# Designing a minibinder against an anti-sigma-factor antagonist

The target is an anti-sigma-factor antagonist from Cyanobacteriota.

Target sequence: MRSVETSVKVVRPVGALTSANVDAFKEEMIHAITSTSANEVAIDMAAVDSVDNSGLIALLAGCDTAKRHRKRLSLCDVAPRVRIVFELAQLDRAVSMVDSQELQAA

Starting binder sequence: MSERLEELIKEFKELIKEKVPEYAKDVDAAMDFAVEIFFKAGKEEKKELLETWYIRMMKFLRKYAPDSEELKELFDEIIEELKKDI

Predicted starting complex, target first:
């Protein structure tokens, strides 16, 4: 029996997305995108307190992978300070930022 | 990337560290990423990227470094240098 009621696969990084830990996050995110039967993957950013260039590049790679597999990738609960980084970097042009209530309604 | 652009970016980052130290690392990350994306973008996309980036950086500077005309001038020069690659 296939459980189809969950339409979103969630990935939950913790802490800083920097060169020290970004490779593991990128592998987890890409695996989730390529292996899920869901049409949407959400990166739950609630526990992420900072992102450097390596983290930004990893998120962009996730966006590219999701597009290639015809899936939606979104970031949810992005902290205000991290949102400033995304806006200055213009990452929000490549990925949707939503809140967790929107994901629950989907 | 030209030597002049590299010099301007270095000067901007150093002045940000002086004027807005609490966001220095954030600006460094955002600048590096935005420049990398700009050089990978197509011609039409490059124009829109610079316009949007200018608006967003000026908003940031107006809020966190309102008294620094030098930061505004340095960023203007960075944008003008990038336009040469379009």
């Amino acid at each position: 029996m296939r459980s189809v009621e969950t339409s979103v696969k969630v990935v939950r990084p913790v802490g800083a997305l920097t060169s020290a830990n970004v490779d593991a996050f990128k592998e987890e995110m890409i695996h989730a995108i390529t292996s899920t039967s869901a049409n949407e993957v959400a990166i739950d950013m609630a526990a992420v307190d900072s992102v450097d260039n390596s983290g930004l590049i990893a998120l962009l790679a996730g966006c590219d992978t999701a597009k290639r597999h015809r899936k939606r990738l979104s970031l949810c609960d992005v902290a205000p300070r991290v949102r400033i980084v995304f806006e200055l970097a213009q990452l929000d042009r490549a990925v949707s930022m939503v809140d967790s209530q929107e994901l629950q309604a989907a | 990337m030209s030597e002049r652009l590299e010099e301007l970016i270095k000067e901007f980052k150093e002045l940000i560290k002086e004027k807005v130290p609490e966001y220095a690392k954030d600006v460094d990350a955002a600048m590096d990423f935005a420049v990398e994306i700009f050089f990978k973008a197509g011609k039409e996309e490059k124009k829109e990227l610079l316009e949007t980036w200018y608006i967003r950086m000026m908003k940031f500077l107006r809020k966190y470094a309102p008294d620094s005309e030098e930061l505004k001038e340095l960023f203007d020069e960075i944008i003008e240098e990038l336009k040469k690659d379009i």

All structures and binding effects described here are computed predictions, and none has been measured.

Trial 1. It would seem that glutamate in place of the binder's Asp26, in helix 2, leaves predicted affinity about where it was. Both acids form a salt bridge with target Arg81 and rest against target Val85, so the extra length appears to add little. The starting design remains the best design so far.

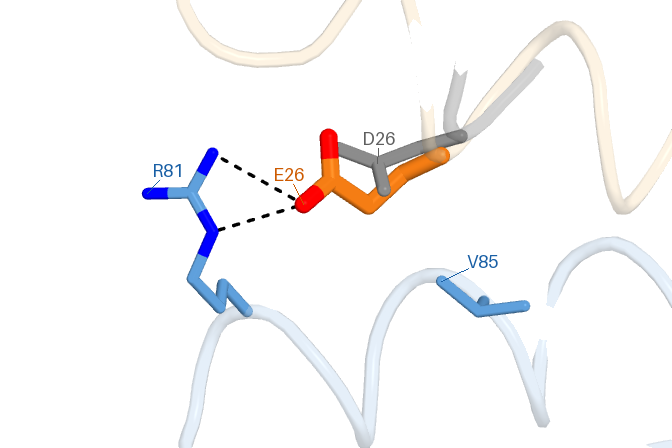
Glutamate in place of Asp26 near target Arg81 and Val85, with the old side chain gray, the new one orange and target residues blue. Here and below, any dashes link polar atoms that lie close in one sampled model; the discussion ignores those that don't recur across predictions.

Trial 2. Once the binder has phenylalanine in place of Tyr23, in a loop, and arginine in place of Glu48, in helix 3, the modelled interaction is essentially preserved. The ring keeps target Ile84 but leaves Arg81, and the charge reversal removes a salt bridge to target Arg93. A new backbone hydrogen bond between binder Phe33 and target Asn53 may compensate. Neither mutation is kept.

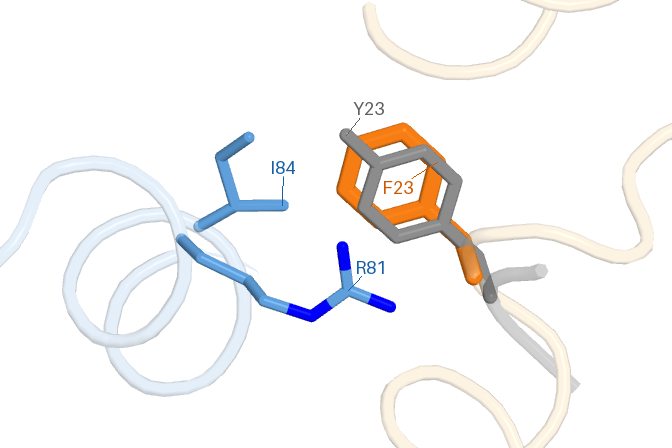
Phenylalanine in place of Tyr23, with target Arg81 and Ile84.

Trial 3. With serine in place of Leu49 and histidine in place of Thr52, both in binder helix 3, predicted affinity is retained. Position 49 keeps its backbone hydrogen bond to target Gln90. The histidine bonds to Gln90 and touches target Arg93. Binder Trp53 gains a backbone bond to Gln90, while binder Arg56 loses its bond to the backbone of target Glu87. Gains and losses may cancel, and the pair is set aside.

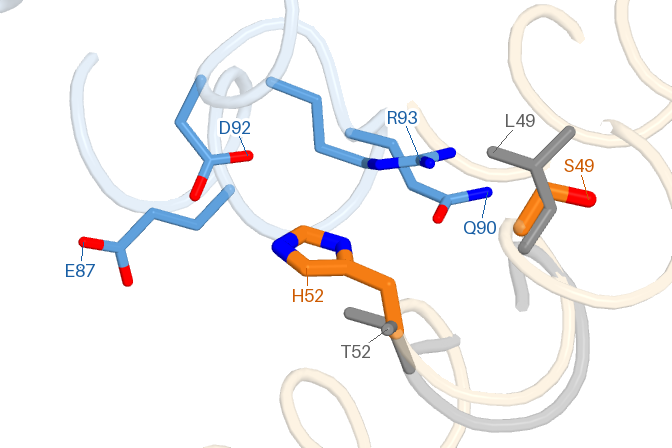
Histidine in place of Thr52 and serine in place of Leu49, with target Glu87, Gln90, Asp92 and Arg93.

Trial 4. For this binder, leucine in place of the loop residue Glu22, together with tyrosine in place of Asp26, hinders predicted binding. Both new side chains touch target Arg81, but its backbone hydrogen bond with position 22 and its salt bridge with position 26 disappear. The tyrosine reaches target Ser50 and bonds to the backbone of target Asp49, apparently a poor exchange for acids beside a positive charge. Both mutations are dropped.

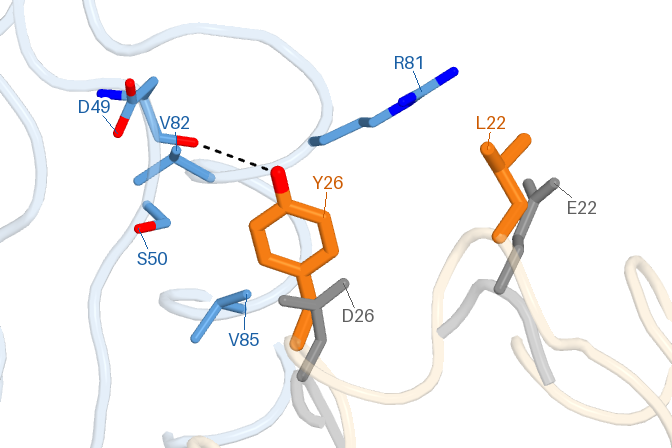
Tyrosine in place of Asp26 and leucine in place of Glu22, with target Asp49, Ser50, Arg81 and Val85.

Trial 5. Swapped into binder helix 3, glutamate in place of Arg56 and tyrosine in place of Phe60 severely impair computed binding. Arg56 forms a salt bridge with target Asp92 and a hydrogen bond to the backbone of target Glu87; glutamate makes neither. The ring at 60 still covers target Ile84 and Leu88. Putting an acid beside acids is the likelier cause, though the mutations are not tested apart. Neither is kept.

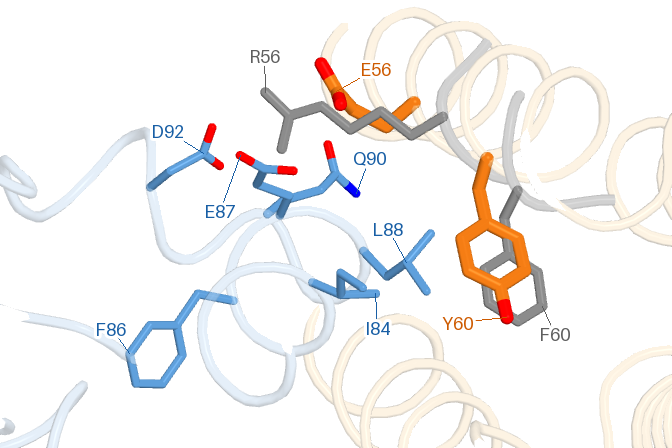
Glutamate in place of Arg56 and tyrosine in place of Phe60, with target Ile84, Glu87, Leu88 and Asp92.

Trial 6. Predicted binding, given leucine in place of Phe33 in binder helix 2, drops sharply. The phenylalanine spans a hydrophobic patch of target Leu56, Ile57, Leu60, Ala89 and Leu91. Leucine reaches only Leu56 and Ala89, and a new contact from binder Ala34 to Ala89 does not rescue it. The patch seems to need size as well as hydrophobicity, and Phe33 stays.

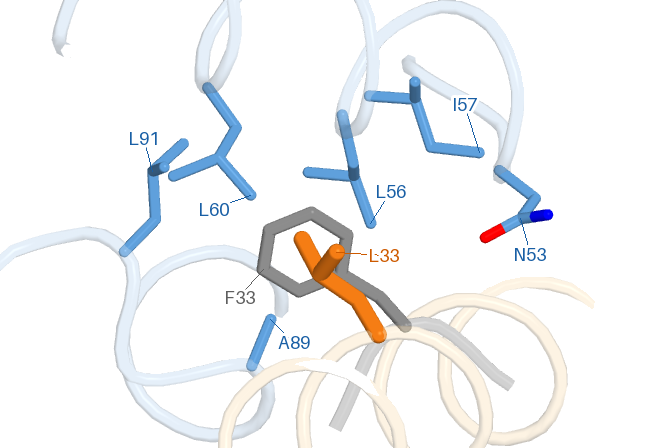
Leucine in place of Phe33, with target Leu56, Ile57, Leu60, Ala89 and Leu91.

Trial 7. It would seem that methionine in place of Ala30, in binder helix 2, and tyrosine in place of Leu49 leave computed affinity much as it was. Methionine touches target Leu88 and Ala89 just as alanine does. The tyrosine adds packing against target Gln90 and a hydrogen bond to the Ala89 backbone, perhaps offset as target Leu88 loses its bond from binder Trp53 and its contact with binder Met57. The starting design stands.

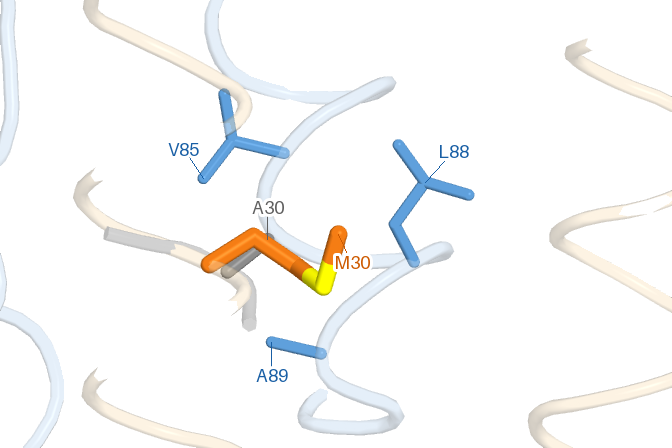
Methionine in place of Ala30, with target Val85, Leu88 and Ala89.

Trial 8. Once the binder has histidine in place of Ala29, in helix 2, and tyrosine in place of Met57, in helix 3, the modelled interaction is undermined. The rings meet the same target partners as before, Asp52 and Leu88 respectively, while binder Trp53 loses its hydrogen bond to the Leu88 backbone. Their bulk may disturb the fit, and both are discarded.

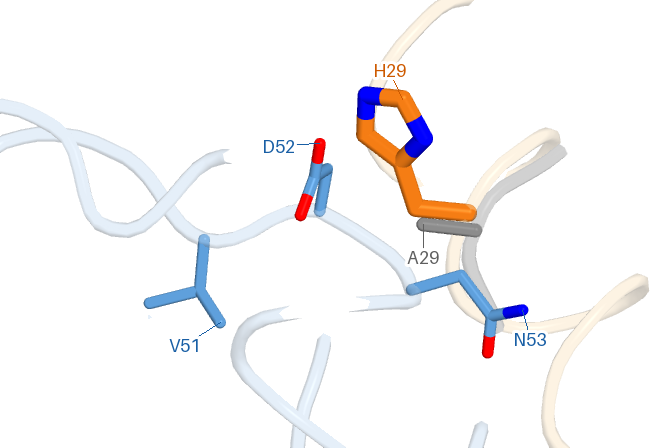
Histidine in place of Ala29, with target Val51, Asp52 and Asn53.

Trial 9. With glutamate in place of Asp26 and phenylalanine in place of Trp53, in binder helix 3, predicted affinity improves. Glu26 keeps the contacts with target Arg81 and Val85. Phe53 gives up the hydrogen bond to the target's Leu88 backbone and only grazes Leu88 and Gln90. Binder Phe33 gains a backbone bond to target Asn53, and binder Ala30 leaves target Ala89. Glu26 alone is neutral in trial 1, which points to position 53 or the combination, although the contacts do not clearly explain the gain. This becomes the best design so far.

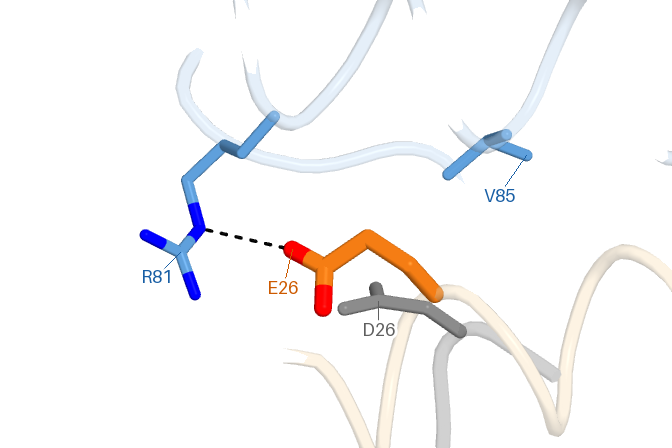
Glutamate in place of Asp26, with target Arg81 and Val85.

Trial 10. For this binder, glutamine in place of Ala29 hinders predicted binding. It still touches target Asp52 and adds a hydrogen bond to the backbone of target Val51. However, binder Asp32 loses target Asn53, and binder Phe33 loses both its bond to Asn53 and its contact with target Ile57. As may also happen in trial 8, a larger residue here seems to unsettle the surrounding interface. Ala29 stays.

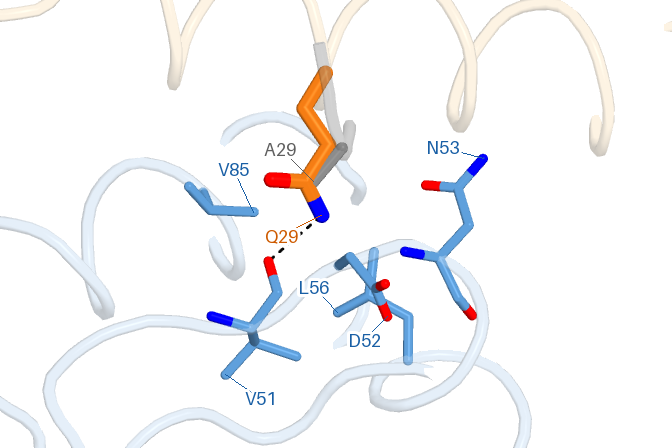
Glutamine in place of Ala29, with target Val51, Asp52 and Asn53.

Trial 11. Swapped into the best design so far, isoleucine in place of Ala30 does not appreciably alter computed binding. Alanine here touches only target Leu88, whereas isoleucine also reaches target Val85 and Ala89. The site appears to have room for a larger hydrophobic group without rewarding it, and the mutation is not kept.

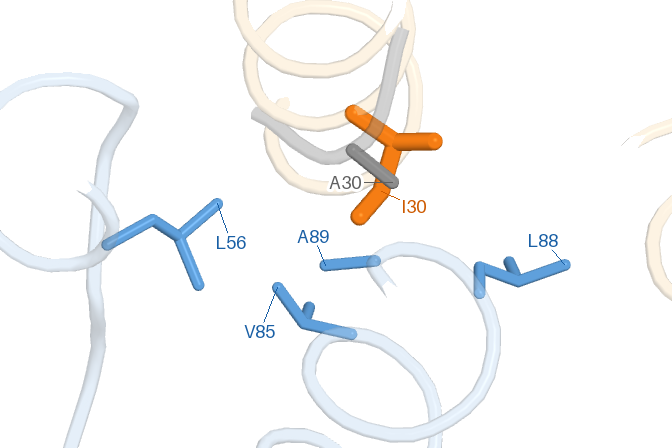
Isoleucine in place of Ala30, with target Val85, Leu88 and Ala89.

Trial 12. Predicted binding, given tyrosine in place of Glu36, in binder helix 2, and aspartate in place of Phe53, rises. Position 36 trades a hydrogen bond to target Asn53 for packing against target Ile57. Asp53 bonds to target Gln90, which the phenylalanine only brushes, and binder Ala30 regains target Ala89. Each new side chain plausibly suits its partner, one nonpolar and one polar, but the credit cannot be divided. Both are carried forward.

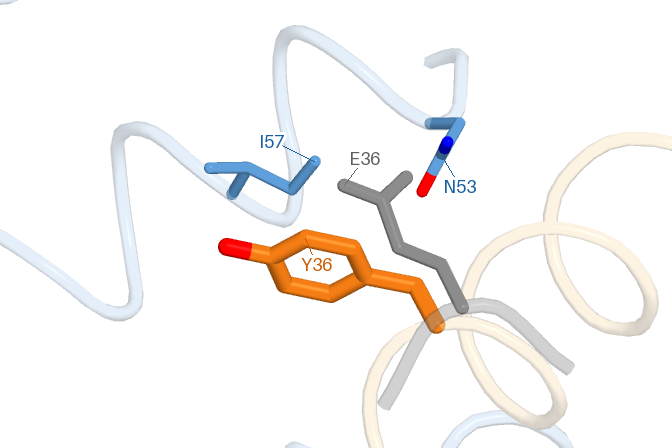
Tyrosine in place of Glu36, with target Asn53 and Ile57.

Trial 13. It would seem that glutamine in place of each of the binder's Arg56 and Met57 leaves predicted affinity lower. Gln56 still touches target Gln90 but lacks arginine's salt bridge to target Asp92 and bond to the Glu87 backbone. Gln57 hardly reaches target Leu88, where methionine packs. At target Gln90, binder Leu49 loses its backbone bond and binder Thr52 trades packing for a hydrogen bond. Lost charge and lost hydrophobic contact may both matter, and neither mutation is kept.

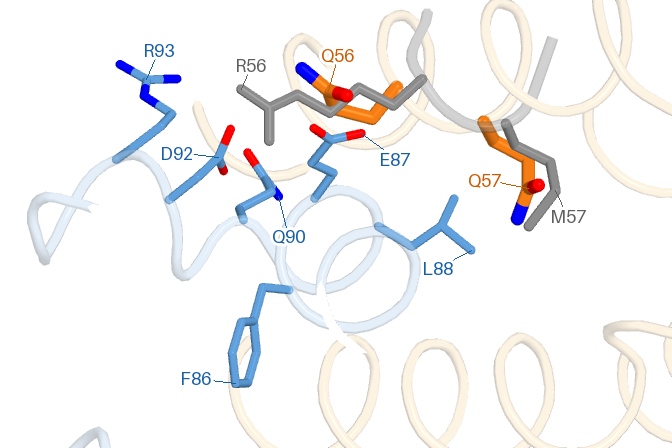
Glutamine in place of Arg56 and of Met57, with target Glu87, Leu88, Gln90 and Asp92.

Trial 14. Once the binder has asparagine in place of Thr52, the modelled interaction is strengthened. Threonine only leans on target Gln90, while asparagine keeps that contact and adds a hydrogen bond. Amides can both donate and accept such bonds, which probably makes the two good partners. Further along helix 3, binder Tyr64 also comes against target Ile84. Asn52 joins the best design so far.

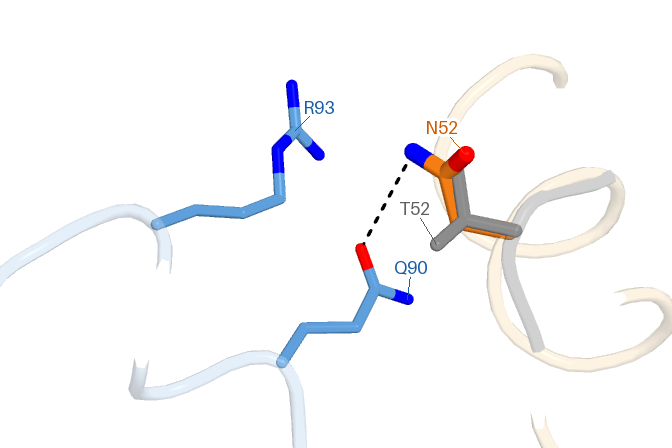
Asparagine in place of Thr52, with target Gln90 and Arg93.

Trial 15. With proline in place of the binder's Ala30 and aspartate in place of its Glu48, predicted affinity is greatly diminished. Beforehand, Ala30 sits against target Leu88 and Ala89, and Glu48 pairs with target Arg93. The mutant cannot be placed reliably on the target, so its contacts offer no explanation. Proline lacks a backbone amide hydrogen and may distort helix 2. The pair is discarded.

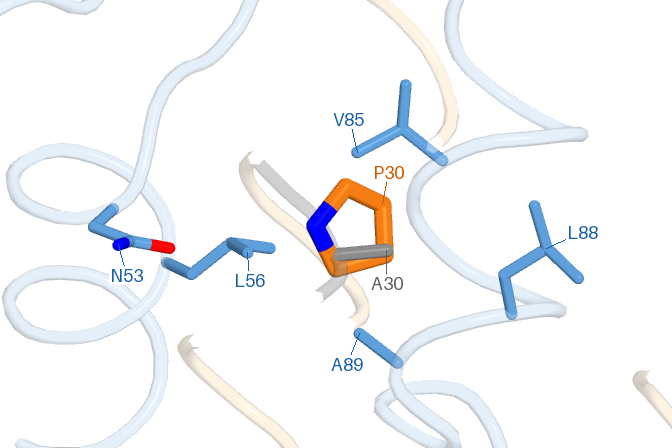
Proline in place of Ala30, with target Val85, Leu88 and Ala89.

Trial 16. For this binder, proline in place of Ala30, together with phenylalanine in place of Asp53, hinders computed binding. Proline keeps target Leu88 and Ala89 and adds Val85, but target Gln90 loses its hydrogen bonds from binder positions 52 and 53. Helix strain, the lost bonds or both could be responsible. Neither mutation is kept.

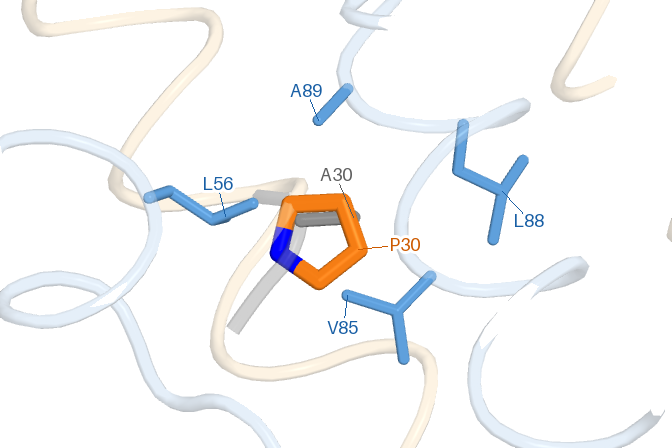
Proline in place of Ala30, with target Leu56, Val85, Leu88 and Ala89.

Trial 17. Swapped into the best design so far, phenylalanine in place of Tyr23 and aspartate in place of Glu48 do not noticeably alter predicted binding. The ring still lies against target Arg81 and Ile84, and the shorter acid still pairs with target Arg93, although binder Asn52 loses its bond to target Gln90. Tolerance of Asp48 here suggests that proline is the main problem in trial 15. The pair is not adopted.

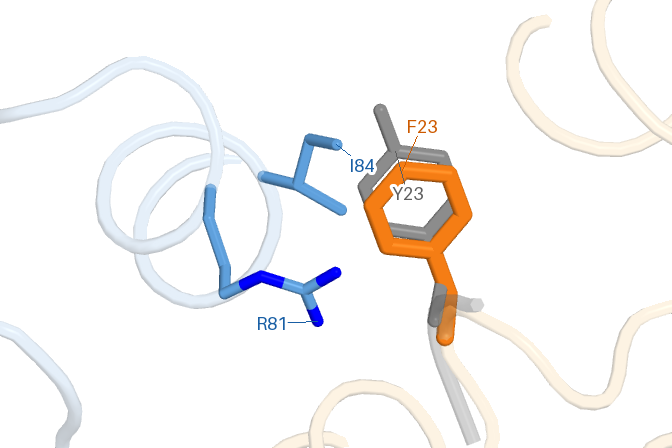
Phenylalanine in place of Tyr23, with target Arg81 and Ile84.

The best design overall comes from trial 14 and is predicted to bind far better than the starting design. It has glutamate in place of Asp26, tyrosine in place of Glu36, asparagine in place of Thr52 and aspartate in place of Trp53.

Final binder sequence: MSERLEELIKEFKELIKEKVPEYAKEVDAAMDFAVYIFFKAGKEEKKELLENDYIRMMKFLRKYAPDSEELKELFDEIIEELKKDI

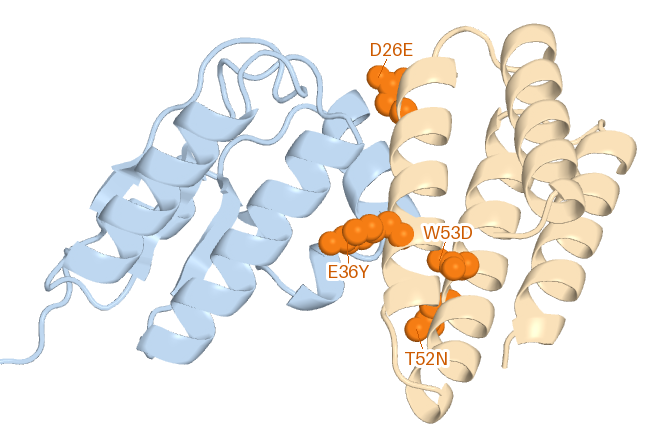
The final complex, with the target pale blue, the binder pale orange and the side chains that differ from the start as orange spheres.

Against this target, the predictions favor a hydrophobic center bordered by matched polar groups. In binder helix 2, they favor a large aromatic residue at 33 over target Leu56, Ile57, Leu60 and Ala89, a small residue at 29, and an acid at 26 facing target Arg81. In helix 3, they favor asparagine at 52 bonding to target Gln90 and arginine at 56 facing target Glu87 and Asp92, with binder Met57, Phe60 and Tyr64 covering target Leu88 and Ile84. Binder Tyr36, on target Ile57, and binder Asp53, on target Gln90, are favored as a pair.

Binder positions 23, 48 and 49 appear tolerant of the substitutions tried, and position 30 accepts alanine, methionine or isoleucine. The predictions argue most directly against shrinking binder Phe33 to leucine or enlarging Ala29. On the evidence of paired mutations, they also disfavor proline at 30, removing the positive charge at 56, and replacing both acids that face target Arg81.